What a thioesterase surface asks of a small helical binder

The target is a bacterial thioesterase domain-containing protein, a family best known for cutting thioester bonds.

Target sequence: MTHSDPTTLAEQLLAHSRGVAFFDLIGLEILEAEPGRSVARVRMQPELANPVGLMHGGVIASLIDTGIAYALLLQEDVQDALHAGRSLVTVDLRVKYLRPVSAGSITCESRVVRMGRQIIHADAIVTNDAGKEVARGDAIYTTAQPGPNQPEPGGVGL

The binder is a 65-residue minibinder built from four short helices.

Starting design: MTKRERRRRLFERAIELADDPAFKADPARGYRELLAEGRRAKESGLDENDIIFIAQVLSLLEGAQ

Backbone model:
Amino acid sequence: MTHSDPTTLAEQLLAHSRGVAFFDLIGLEILEAEPGRSVARVRMQPELANPVGLMHGGVIASLIDTGIAYALLLQEDVQDALHAGRSLVTVDLRVKYLRPVSAGSITCESRVVRMGRQIIHADAIVTNDAGKEVARGDAIYTTAQPGPNQPEPGGVGL
Amino acid sequence: MTKRERRRRLFERAIELADDPAFKADPARGYRELLAEGRRAKESGLDENDIIFIAQVLSLLEGAQ
């Protein structure tokens, strides 16, 4: 890549992601981020396994939730709504666990499916190294209201 | 400065804050200080919506909910 240009926001975002403590804890990497789309990966590690050697569903859910957040971050109409004082509020996150994970890596491709006037629909598909689908995620967010002027951003999620 | 350029700068400030070791050590305090800065924002050139935007970007950068 010719680097006569400044570092892109996507590059800055990916560099930031490599320093997030929670991502380091579970081995989560953001591989790609662009408006409305992201790719993230978790490598199976002994610490992520349940007693029978399968990846905890909570790790898979964390991968999906994070992947969707990174799909939203660079999308301009999402940024427009947030800057207009609307709150991004999770309405629903649903995960289907389709195949156990005992080894290797899983890769989550997340997409903003639709940005409506008040509703954001996103989804994610998680595949293993053999290309088999191991999980799916669907999420609904709302930006319908002026932000509640909350002093703490913890109100964005649950 | 266009609204789009301003928003990019605000996004970059969110990343800088998220990477700040002081913020990483105590994020709840960091959010409170950011929001307190917003209430004083006329002197900094940021309005309340700018600060709320930074706070919401920060939340998304931190990962799972």

In the starting model, helices 1 and 4 do most of the work. On helix 1, binder Arg4 and Arg7 form salt bridges with target Glu76 and Asp80, while binder Phe11 nestles among target Leu9, Leu73, Leu74 and Gln79. On helix 4, binder Phe53 covers target Gln79, Leu82 and His83, and binder Leu60 sits on target Ala69, Leu73 and Leu88. Binder Tyr31, on helix 3, reaches target Pro153.

Nothing here was measured in a lab: the structures are modelled, and each effect is called from a structure prediction model's own score for the interface. Every step edits the best design so far. Try guessing each answer before reading on.

Keep or toss, binding-wise: p.Leu10Asp + p.Asp19Ser + p.Glu48Asp? Binder Leu10 lies against target His83, binder Asp19 hydrogen-bonds to and rests on target His16, and binder Glu48 just grazes target Asn149. Toss; predicted binding is worse than the starting design's, which stays the best design so far. Asp10 now hydrogen-bonds to His83, Ser19 keeps its hydrogen bond but not its packing, and Asp48 touches nothing steadily. Less contact at His16 may contribute, though the three edits can't be separated.

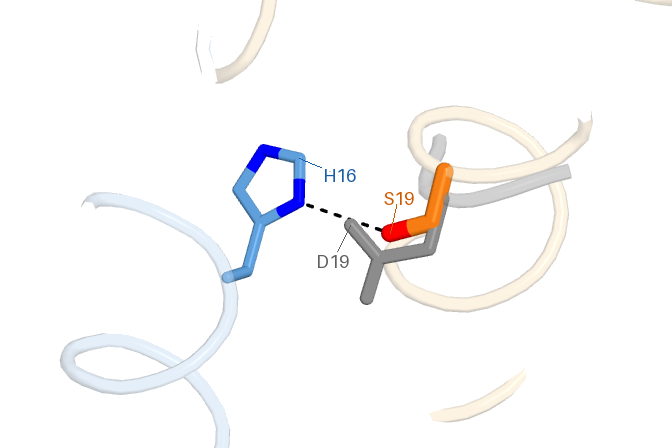
Close-up of p.Asp19Ser, with the old side chain in gray, the new one in orange and target His16 in blue. The close-ups each come from a single predicted structure, whose polar contacts are dashed; some don't hold up in repeat predictions, and the text doesn't count them.

Does p.Ile15Thr + p.Ala55Glu + p.Gln65Pro tend to improve or spoil binding to the target? Binder Ile15 sits on target Gln12, Ala55 has no lasting contact, and Gln65, in the tail, skims target Asp65, Gly157 and Leu158. It tends to spoil it, and by a lot: the computed result falls far below the best design so far, which is kept. The model can't place this variant reliably, so there are no new contacts to read and no way to say which edit matters.

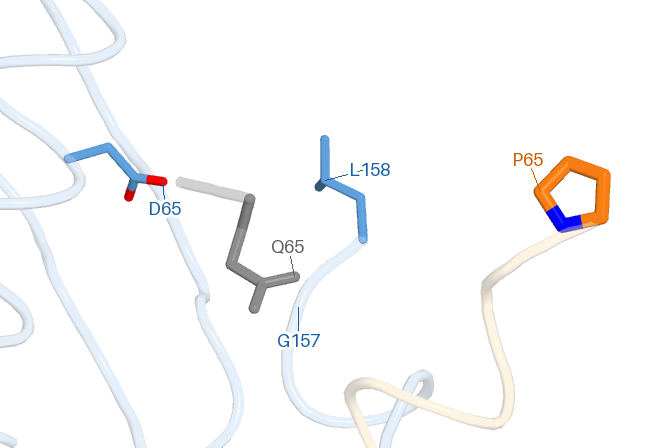
Close-up of p.Gln65Pro, laid onto the earlier design's pose, with target Asp65, Gly157 and Leu158.

Real talk, is p.Ile15Met + p.Asp26Asn + p.Ile52Asn bad news for binding? Binder Ile15 rests on target Gln12, Asp26 sits in a loop away from the target, and Ile52, on helix 4, only brushes target Asn149. No, good news: predicted binding improves, and all three edits are carried forward as the best design so far. Met15 now covers both Gln12 and His16. Asn52 hydrogen-bonds to the backbone of target Leu82 and Arg86 and rests on Gly85. A likely help is that Asn can hydrogen-bond through its side chain, which Ile cannot.

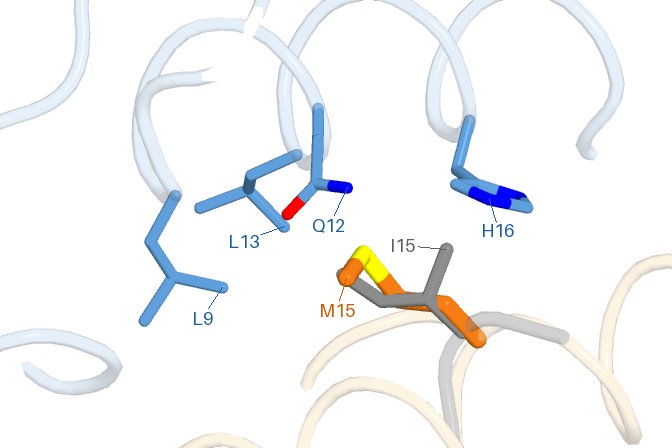
Close-up of p.Ile15Met, with target Leu9, Gln12, Leu13 and His16.

Where does p.Arg7His + p.Phe11Tyr + p.Gln56Lys + p.Leu61Ile land relative to the best design so far? Binder Arg7 holds target Asp80 by a salt bridge and His83 by a hydrogen bond; Phe11 fills in among target Leu9, Leu13, Leu73 and Leu74; Gln56 hydrogen-bonds to the backbone of target Leu88; and Leu61 offers its own backbone to target Tyr70. Far below it, by prediction, so the variant is dropped. His7 keeps the His83 bond but not the salt bridge, Tyr11 loses Leu13 and Leu74, and Lys56 loses its hydrogen bond. Ile61 actually gains packing. The lost salt bridge is a plausible part of the cost, but four edits share the blame.

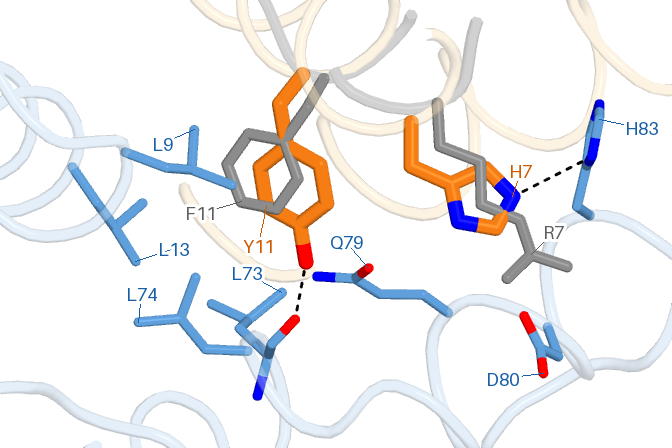
Close-up of p.Phe11Tyr and p.Arg7His, with target Leu9, Leu13, Leu73, Leu74, Gln79, Asp80 and His83.

Is the p.Met15Leu + p.Gly38Leu + p.Glu62Leu variant a weaker or stronger partner for the target? Binder Met15 covers target Gln12 and His16, Gly38 faces away from the target, and Glu62 lightly meets target Val20 and Phe23. Apparently neither: predicted binding is about the same, and the best design so far stays. Leu15 keeps both contacts and adds target Leu13, while Leu38 and Leu62 touch nothing steadily. Leu and Met are both oily and similar in size, which may be why the swap at 15 is tolerated.

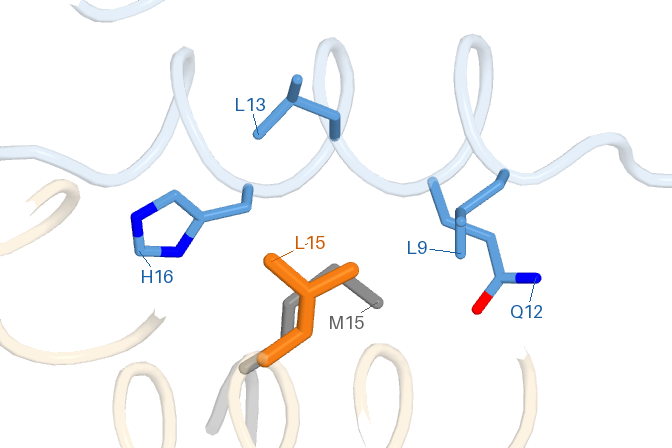
Close-up of p.Met15Leu, with target Leu9, Gln12, Leu13 and His16.

True or false: p.Leu10Gln + p.Met15Phe + p.Leu61Val strengthens binding to the target. Binder Leu10 rests on target His83, Met15 on Gln12 and His16, and Leu61 pairs its backbone with target Tyr70. False; predicted binding gets much weaker, and the best design so far is unchanged. Gln10 hardly meets His83. Phe15 gains Leu13, and Val61 gains Leu13 and His16, so added packing alone doesn't rescue the variant. Trading oily Leu10 for a polar chain may hurt, but the contacts don't settle it.

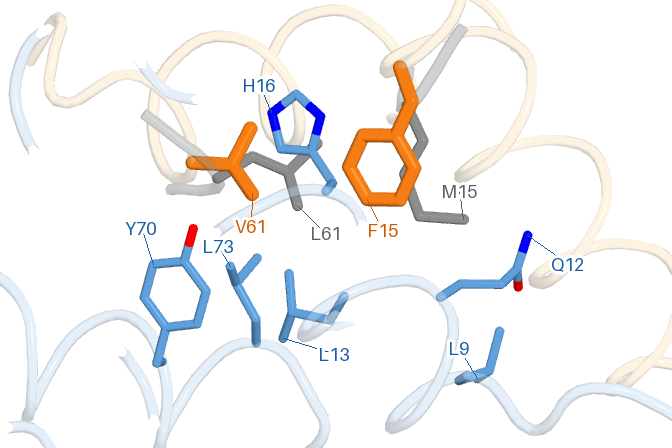
Close-up of p.Leu61Val and p.Met15Phe, with target Leu9, Gln12, Leu13, His16, Tyr70 and Leu73.

Keep or toss: p.Met15Ile + p.Glu48Leu + p.Asn52Glu? Binder Met15 spans target Gln12 and His16, Glu48 is free of the target, and Asn52 hydrogen-bonds to the backbone of target Leu82 and Arg86. Toss; binding is predicted to worsen against the best design so far. Ile15 is back to Gln12 alone, Leu48 finds Asn149, and Glu52 swings over to Gly147 and Asn149, giving up Leu82 and Arg86. Losing those two hydrogen bonds is a reasonable suspect.

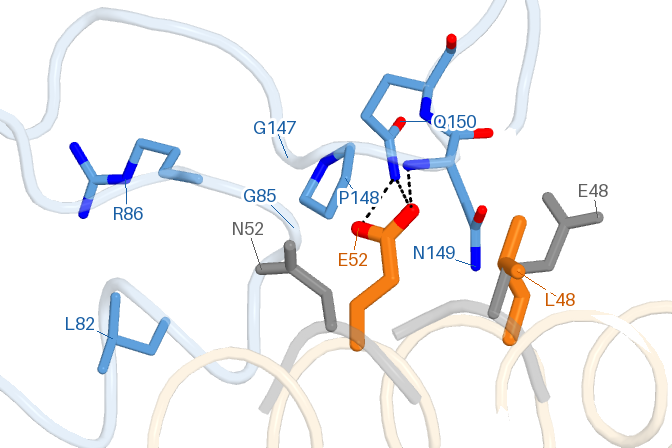
Close-up of p.Asn52Glu and p.Glu48Leu, with target Leu82, Gly85, Arg86, Gly147, Pro148, Asn149 and Gln150.

Would p.Arg8Ser + p.Asp19Val + p.Asn49Ala + p.Leu60Val improve or spoil binding? Binder Arg8 hydrogen-bonds to target Gln12 and the backbone of Thr7 and lies on Leu9; Asp19 rests on His16; Asn49 hydrogen-bonds to the backbone of His83; Leu60 covers Ala69, Leu73 and Leu88. It tends to spoil it, the model suggests, so the best design so far holds. Ser8 keeps only Gln12, Val19 scarcely meets His16, Ala49 loses its hydrogen bond, and Val60 keeps all its neighbors. The whole binder also shifts, and Arg4 loses its salt bridge with Glu76. Shorter side chains at 8 and 49 probably hold less well.

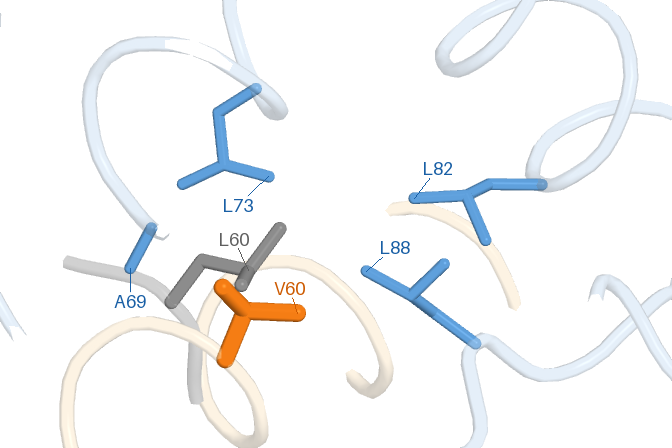
Close-up of p.Leu60Val, with target Ala69, Leu73, Leu82 and Leu88.

Is p.Arg9Leu + p.Leu35Met + p.Glu48Lys + p.Leu58Val bad news for binding? Of the four binder residues, only Leu35, on helix 3, has a steady contact, with target Pro148. No, it's good news: predicted binding rises, and all four edits join the best design so far. Met35 now rests on target Pro153, while Leu9, Lys48 and Val58 still have no steady target contact. Elsewhere, binder Phe11 trades target Leu74 for Gln79. These contacts explain little of the gain, and no single edit can claim it.

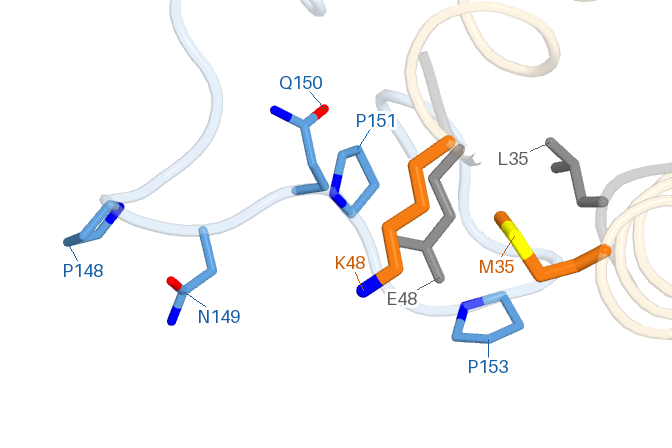
Close-up of p.Glu48Lys and p.Leu35Met, with target Pro148, Asn149, Gln150, Pro151 and Pro153.

How does p.Asn52Met + p.Leu61Ala + p.Glu62Lys compare with the best design so far? Binder Asn52 hydrogen-bonds to the backbone of target Leu82 and Arg86 and rests on Gly85 and Val156; Leu61 lies on His16 and pairs its backbone with Tyr70; Glu62 sits on Val20. Below it, according to the model, so nothing is carried forward. Met52 moves to Pro153, Ala61 holds His16 and Tyr70 through its backbone only, and Lys62 makes just passing contacts. Met's side chain has no ready replacement for Asn's hydrogen bonds, which may be part of the loss.

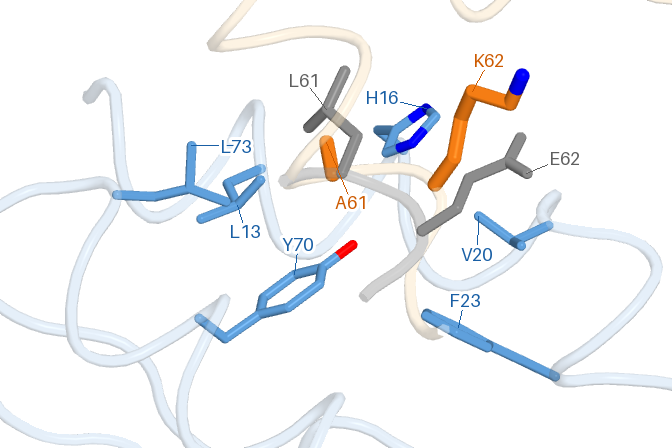
Close-up of p.Leu61Ala and p.Glu62Lys, with target Leu13, His16, Val20, Phe23, Tyr70 and Leu73.

Weaker or stronger: p.Ala28Val + p.Lys48Ala + p.Asn52Ile + p.Glu62Arg? Binder Ala28 and Lys48 are clear of the target, Asn52 holds the backbone of target Leu82 and Arg86, and Glu62 rests on Val20. Much weaker, it appears from the prediction, and the best design so far stays put. Ile52 keeps only Gly85, Arg62 lets go of the target, and binder Leu61 loses its backbone bond to Tyr70. As with Met, an oily chain at 52 can't make Asn's hydrogen bonds, a likely cost among several.

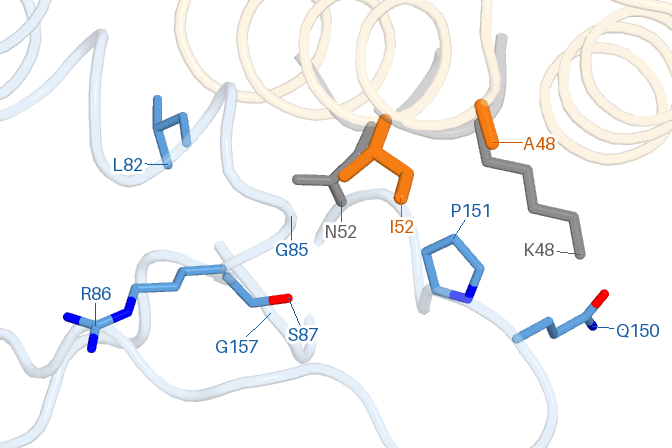
Close-up of p.Asn52Ile and p.Lys48Ala, with target Leu82, Gly85, Arg86, Ser87, Gln150, Pro151 and Gly157.

True or false: p.Arg7Asn + p.Asp50Glu + p.Leu61Met + p.Gln65Leu makes a better binder. Binder Arg7 has its salt bridge with target Asp80 and hydrogen bond to His83, Asp50 also hydrogen-bonds to His83, Leu61 meets His16 and Tyr70, and Gln65 lies on Asp65. False; binding is predicted to weaken relative to the best design so far. Asn7 keeps only a hydrogen bond to Asp80, and Glu50 merely grazes His83. Met61 and Leu65 both pick up new packing, to no evident benefit. Asn is uncharged, so it can't replace Arg7's salt bridge.

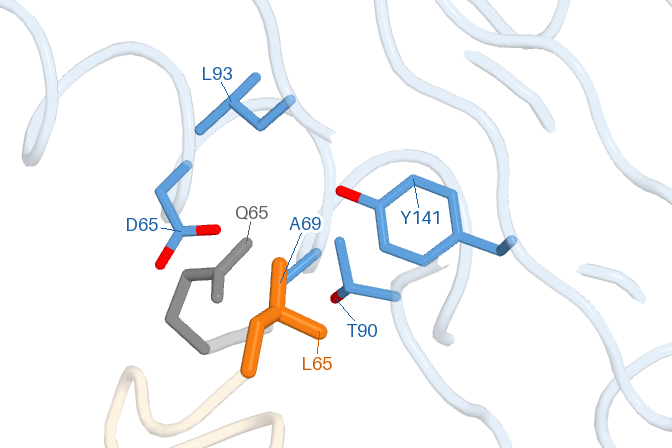
Close-up of p.Gln65Leu, with target Asp65, Ala69, Thr90, Leu93 and Tyr141.

Should p.Phe11Leu + p.Tyr31Arg + p.Gln65Ser be kept or tossed? Binder Phe11 lies among target Leu9, Leu13, Leu73 and Gln79, Tyr31 rests on Val156, and Gln65 on Asp65. Toss; the computed binding worsens, and the best design so far remains. Leu11 reaches only Leu9, and Arg31 touches nothing steadily, while Ser65 hydrogen-bonds to Asp65 and meets Tyr141. The smaller, non-aromatic Leu probably fills the site at 11 less well, though the loss at 31 may count too.

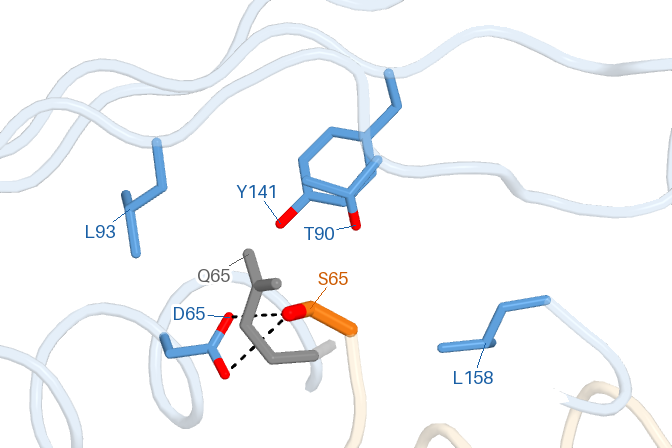
Close-up of p.Gln65Ser, with target Asp65, Thr90, Leu93, Tyr141 and Leu158.

What does p.Lys3Glu + p.Arg7Phe + p.Ala64Val + p.Gln65Met tend to do to binding? Binder Lys3 and Arg7 both form salt bridges with target Asp80, Ala64 has no steady contact, and Gln65 rests on Asp65. It tends to spoil it badly, by prediction, so the best design so far is retained. Glu3 now sets a negative charge near Asp80, and Phe7 keeps its packing but loses the salt bridge and the His83 bond. Met65 gains Ala69, Tyr141 and a backbone bond to Thr90. Like charges repel, so the reversal near Asp80 is a likely problem.

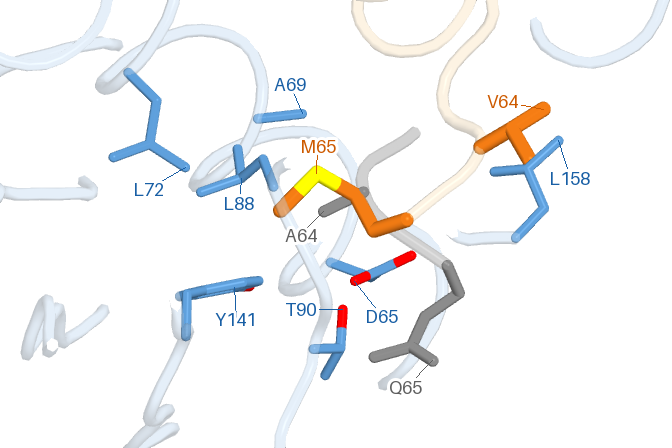
Close-up of p.Gln65Met and p.Ala64Val, with target Asp65, Ala69, Leu72, Leu88, Thr90, Tyr141 and Leu158.

Real talk again: is p.Glu12Arg + p.Phe53Ala + p.Ala55Arg bad for binding? Binder Glu12 hydrogen-bonds to target Gln12, Phe53 covers Gln79, Leu82 and His83, and Ala55 sits on Val156. Yes, predicted binding suffers heavily compared with the best design so far. Arg12 has no steady contact, Ala53 no longer reaches Gln79, Arg55 barely meets Gln150, and the binder shifts on the surface. Ala is far smaller than Phe, so a poorly filled site at 53 is a fair guess, unproven here.

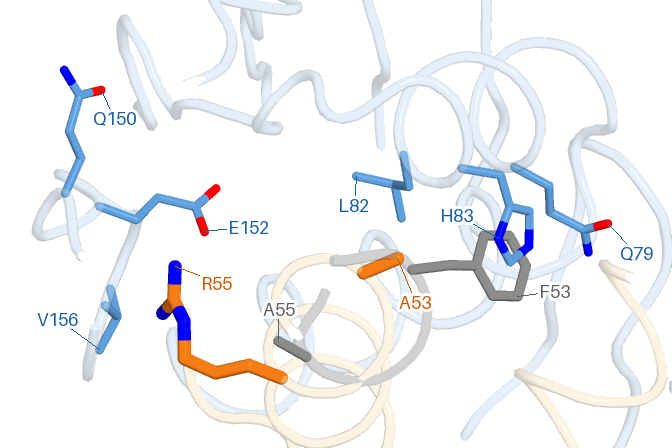
Close-up of p.Phe53Ala and p.Ala55Arg, with target Gln79, Leu82, His83, Gln150, Glu152 and Val156.

Above, below or on par with the best design so far: p.Arg8Tyr + p.Tyr31Asp + p.Glu62Arg + p.Ala64Leu? Binder Arg8 hydrogen-bonds to target Gln12 and the backbone of Thr7, Tyr31 rests on Val156, Glu62 on Val20, and Ala64 is free. Far below, the model predicts. Tyr8 lies on Thr8, Leu9 and Gln12 without those hydrogen bonds; Asp31 and Arg62 lose the target. Leu64 gains Phe23, Thr66, Ala69 and Tyr70, but the pose shifts. Losing Arg8's polar contacts may outweigh the extra packing.

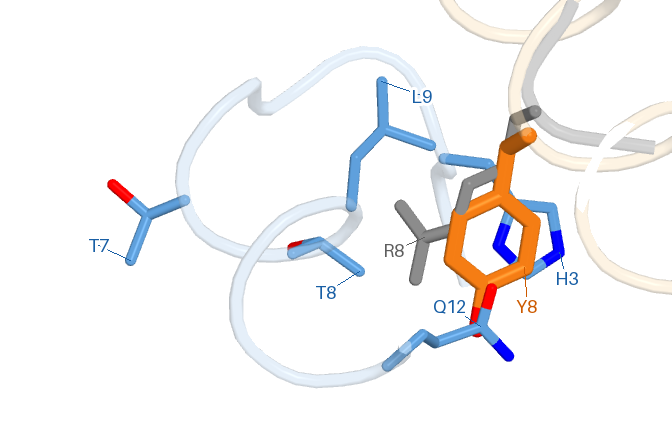
Close-up of p.Arg8Tyr, with target His3, Thr7, Thr8, Leu9 and Gln12.

Does p.Asn49Glu + p.Ile51Val + p.Asn52Asp + p.Glu62Trp give a weaker or a stronger partner? Binder Asn49 hydrogen-bonds to the backbone of target His83, Ile51 is clear of the target, Asn52 holds the backbone of Leu82 and Arg86, and Glu62 rests on Val20. Much weaker, by prediction, and the best design so far is kept. Glu49 and Asp52 only skim His83 and Gly85, and Trp62 has no steady contact. Swapping neutral Asn for an acid at both sites seems to cost the hydrogen bonds there.

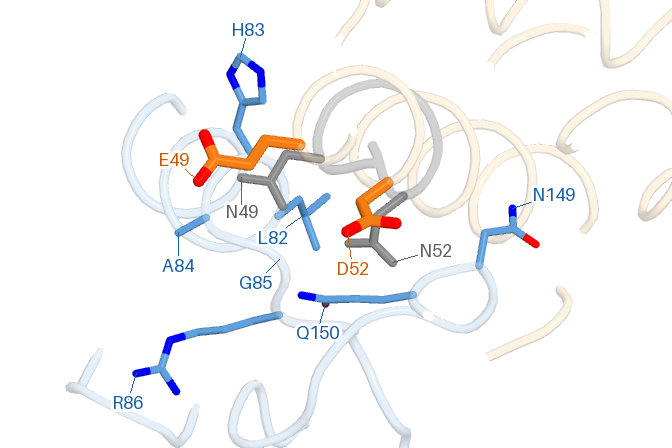
Close-up of p.Asn52Asp and p.Asn49Glu, with target Leu82, His83, Ala84, Gly85, Arg86, Asn149 and Gln150.

True or false: p.Leu10Lys + p.Ala28Lys + p.Asn52Trp + p.Phe53Tyr strengthens binding. Binder Leu10 rests on target His83, Ala28 is free, Asn52 holds the backbone of Leu82 and Arg86, and Phe53 covers Gln79, Leu82 and His83. False; predicted binding drops sharply from the best design so far. Lys10 scarcely meets His83, and Trp52 spreads over four target residues but bonds only to Arg86. Tyr53 keeps its packing and adds a hydrogen bond to Gln79. Binder Arg7 loses its bond to His83. A charged chain in place of oily Leu10 may disturb this patch, but that is only an inference.

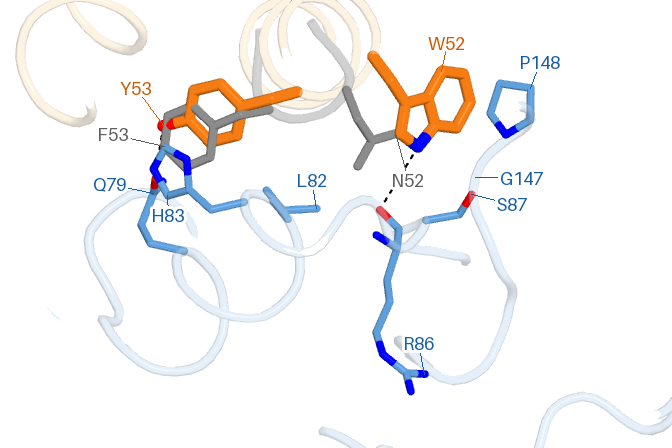
Close-up of p.Asn52Trp and p.Phe53Tyr, with target Gln79, Leu82, His83, Arg86, Ser87, Gly147 and Pro148.

And p.Arg8Lys + p.Ile51Trp + p.Phe53Asn, keep or toss? Binder Arg8 hydrogen-bonds to target Gln12 and the backbone of Thr7, Ile51 makes no steady contact, and Phe53 covers Gln79, Leu82 and His83. Toss; binding is predicted to be far worse than in the best design so far. The model gives no trustworthy placement, so the new contacts are unknown. Small, polar Asn is a poor stand-in for Phe on an oily patch, which may contribute.

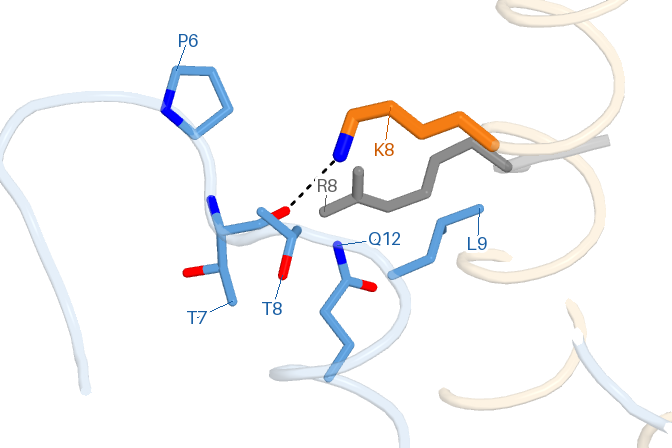
Close-up of p.Arg8Lys, with target Pro6, Thr7, Thr8, Leu9 and Gln12.

The overall best is therefore the design that took in p.Arg9Leu + p.Leu35Met + p.Glu48Lys + p.Leu58Val on top of p.Ile15Met + p.Asp26Asn + p.Ile52Asn. Its predicted binding is far better than the starting design's.

Final design: MTKRERRRLLFERAMELADDPAFKANPARGYRELMAEGRRAKESGLDKNDINFIAQVVSLLEGAQ

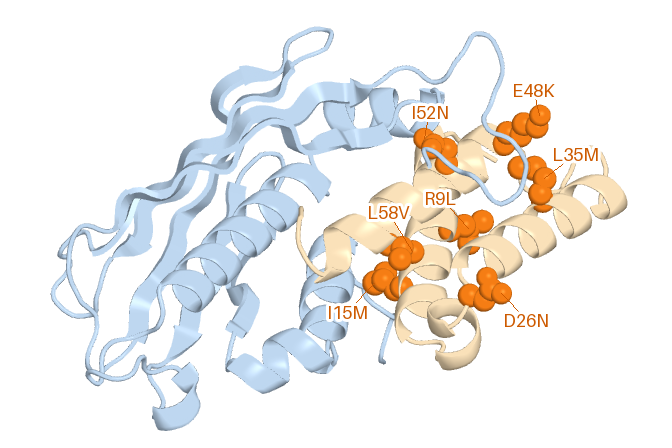
The whole final complex, with the target in pale blue, the binder in pale orange and the side chains that differ from the start as orange spheres.

What does this target want from a binder? The predictions favor basic residues on helix 1 facing the target's acidic Asp80: Arg7, supported by Lys3. His, Asn and Phe at 7 all came in losing sets, as did an acid at 3. Arg8 also looks worth keeping, since Ser, Tyr and even Lys appeared only in losing sets.

Between these polar contacts, the predictions favor oily side chains. Phe suits 11 and 53, and Leu suits 10, 60 and 61; no replacement tried at these sites was in a winning set. Position 15 prefers a flexible, medium-sized oily chain: Met did well, and Leu came out even.

On helix 4, Asn52 is the clearest polar lesson. It arrived in a winning set, and Glu, Met, Ile, Asp and Trp all came in losing ones. Asn49 and Asp50, near target His83, also look best left alone.

Avoid acids near Asp80, charged or polar chains at 10, and trading Asn52's hydrogen bonds for bulk. Don't count on extra packing at the tail either: Leu and Met at 65 gained contacts in variants that still lost. Because the edits were always tested in groups, treat each of these as a well-founded bet, not a proven rule.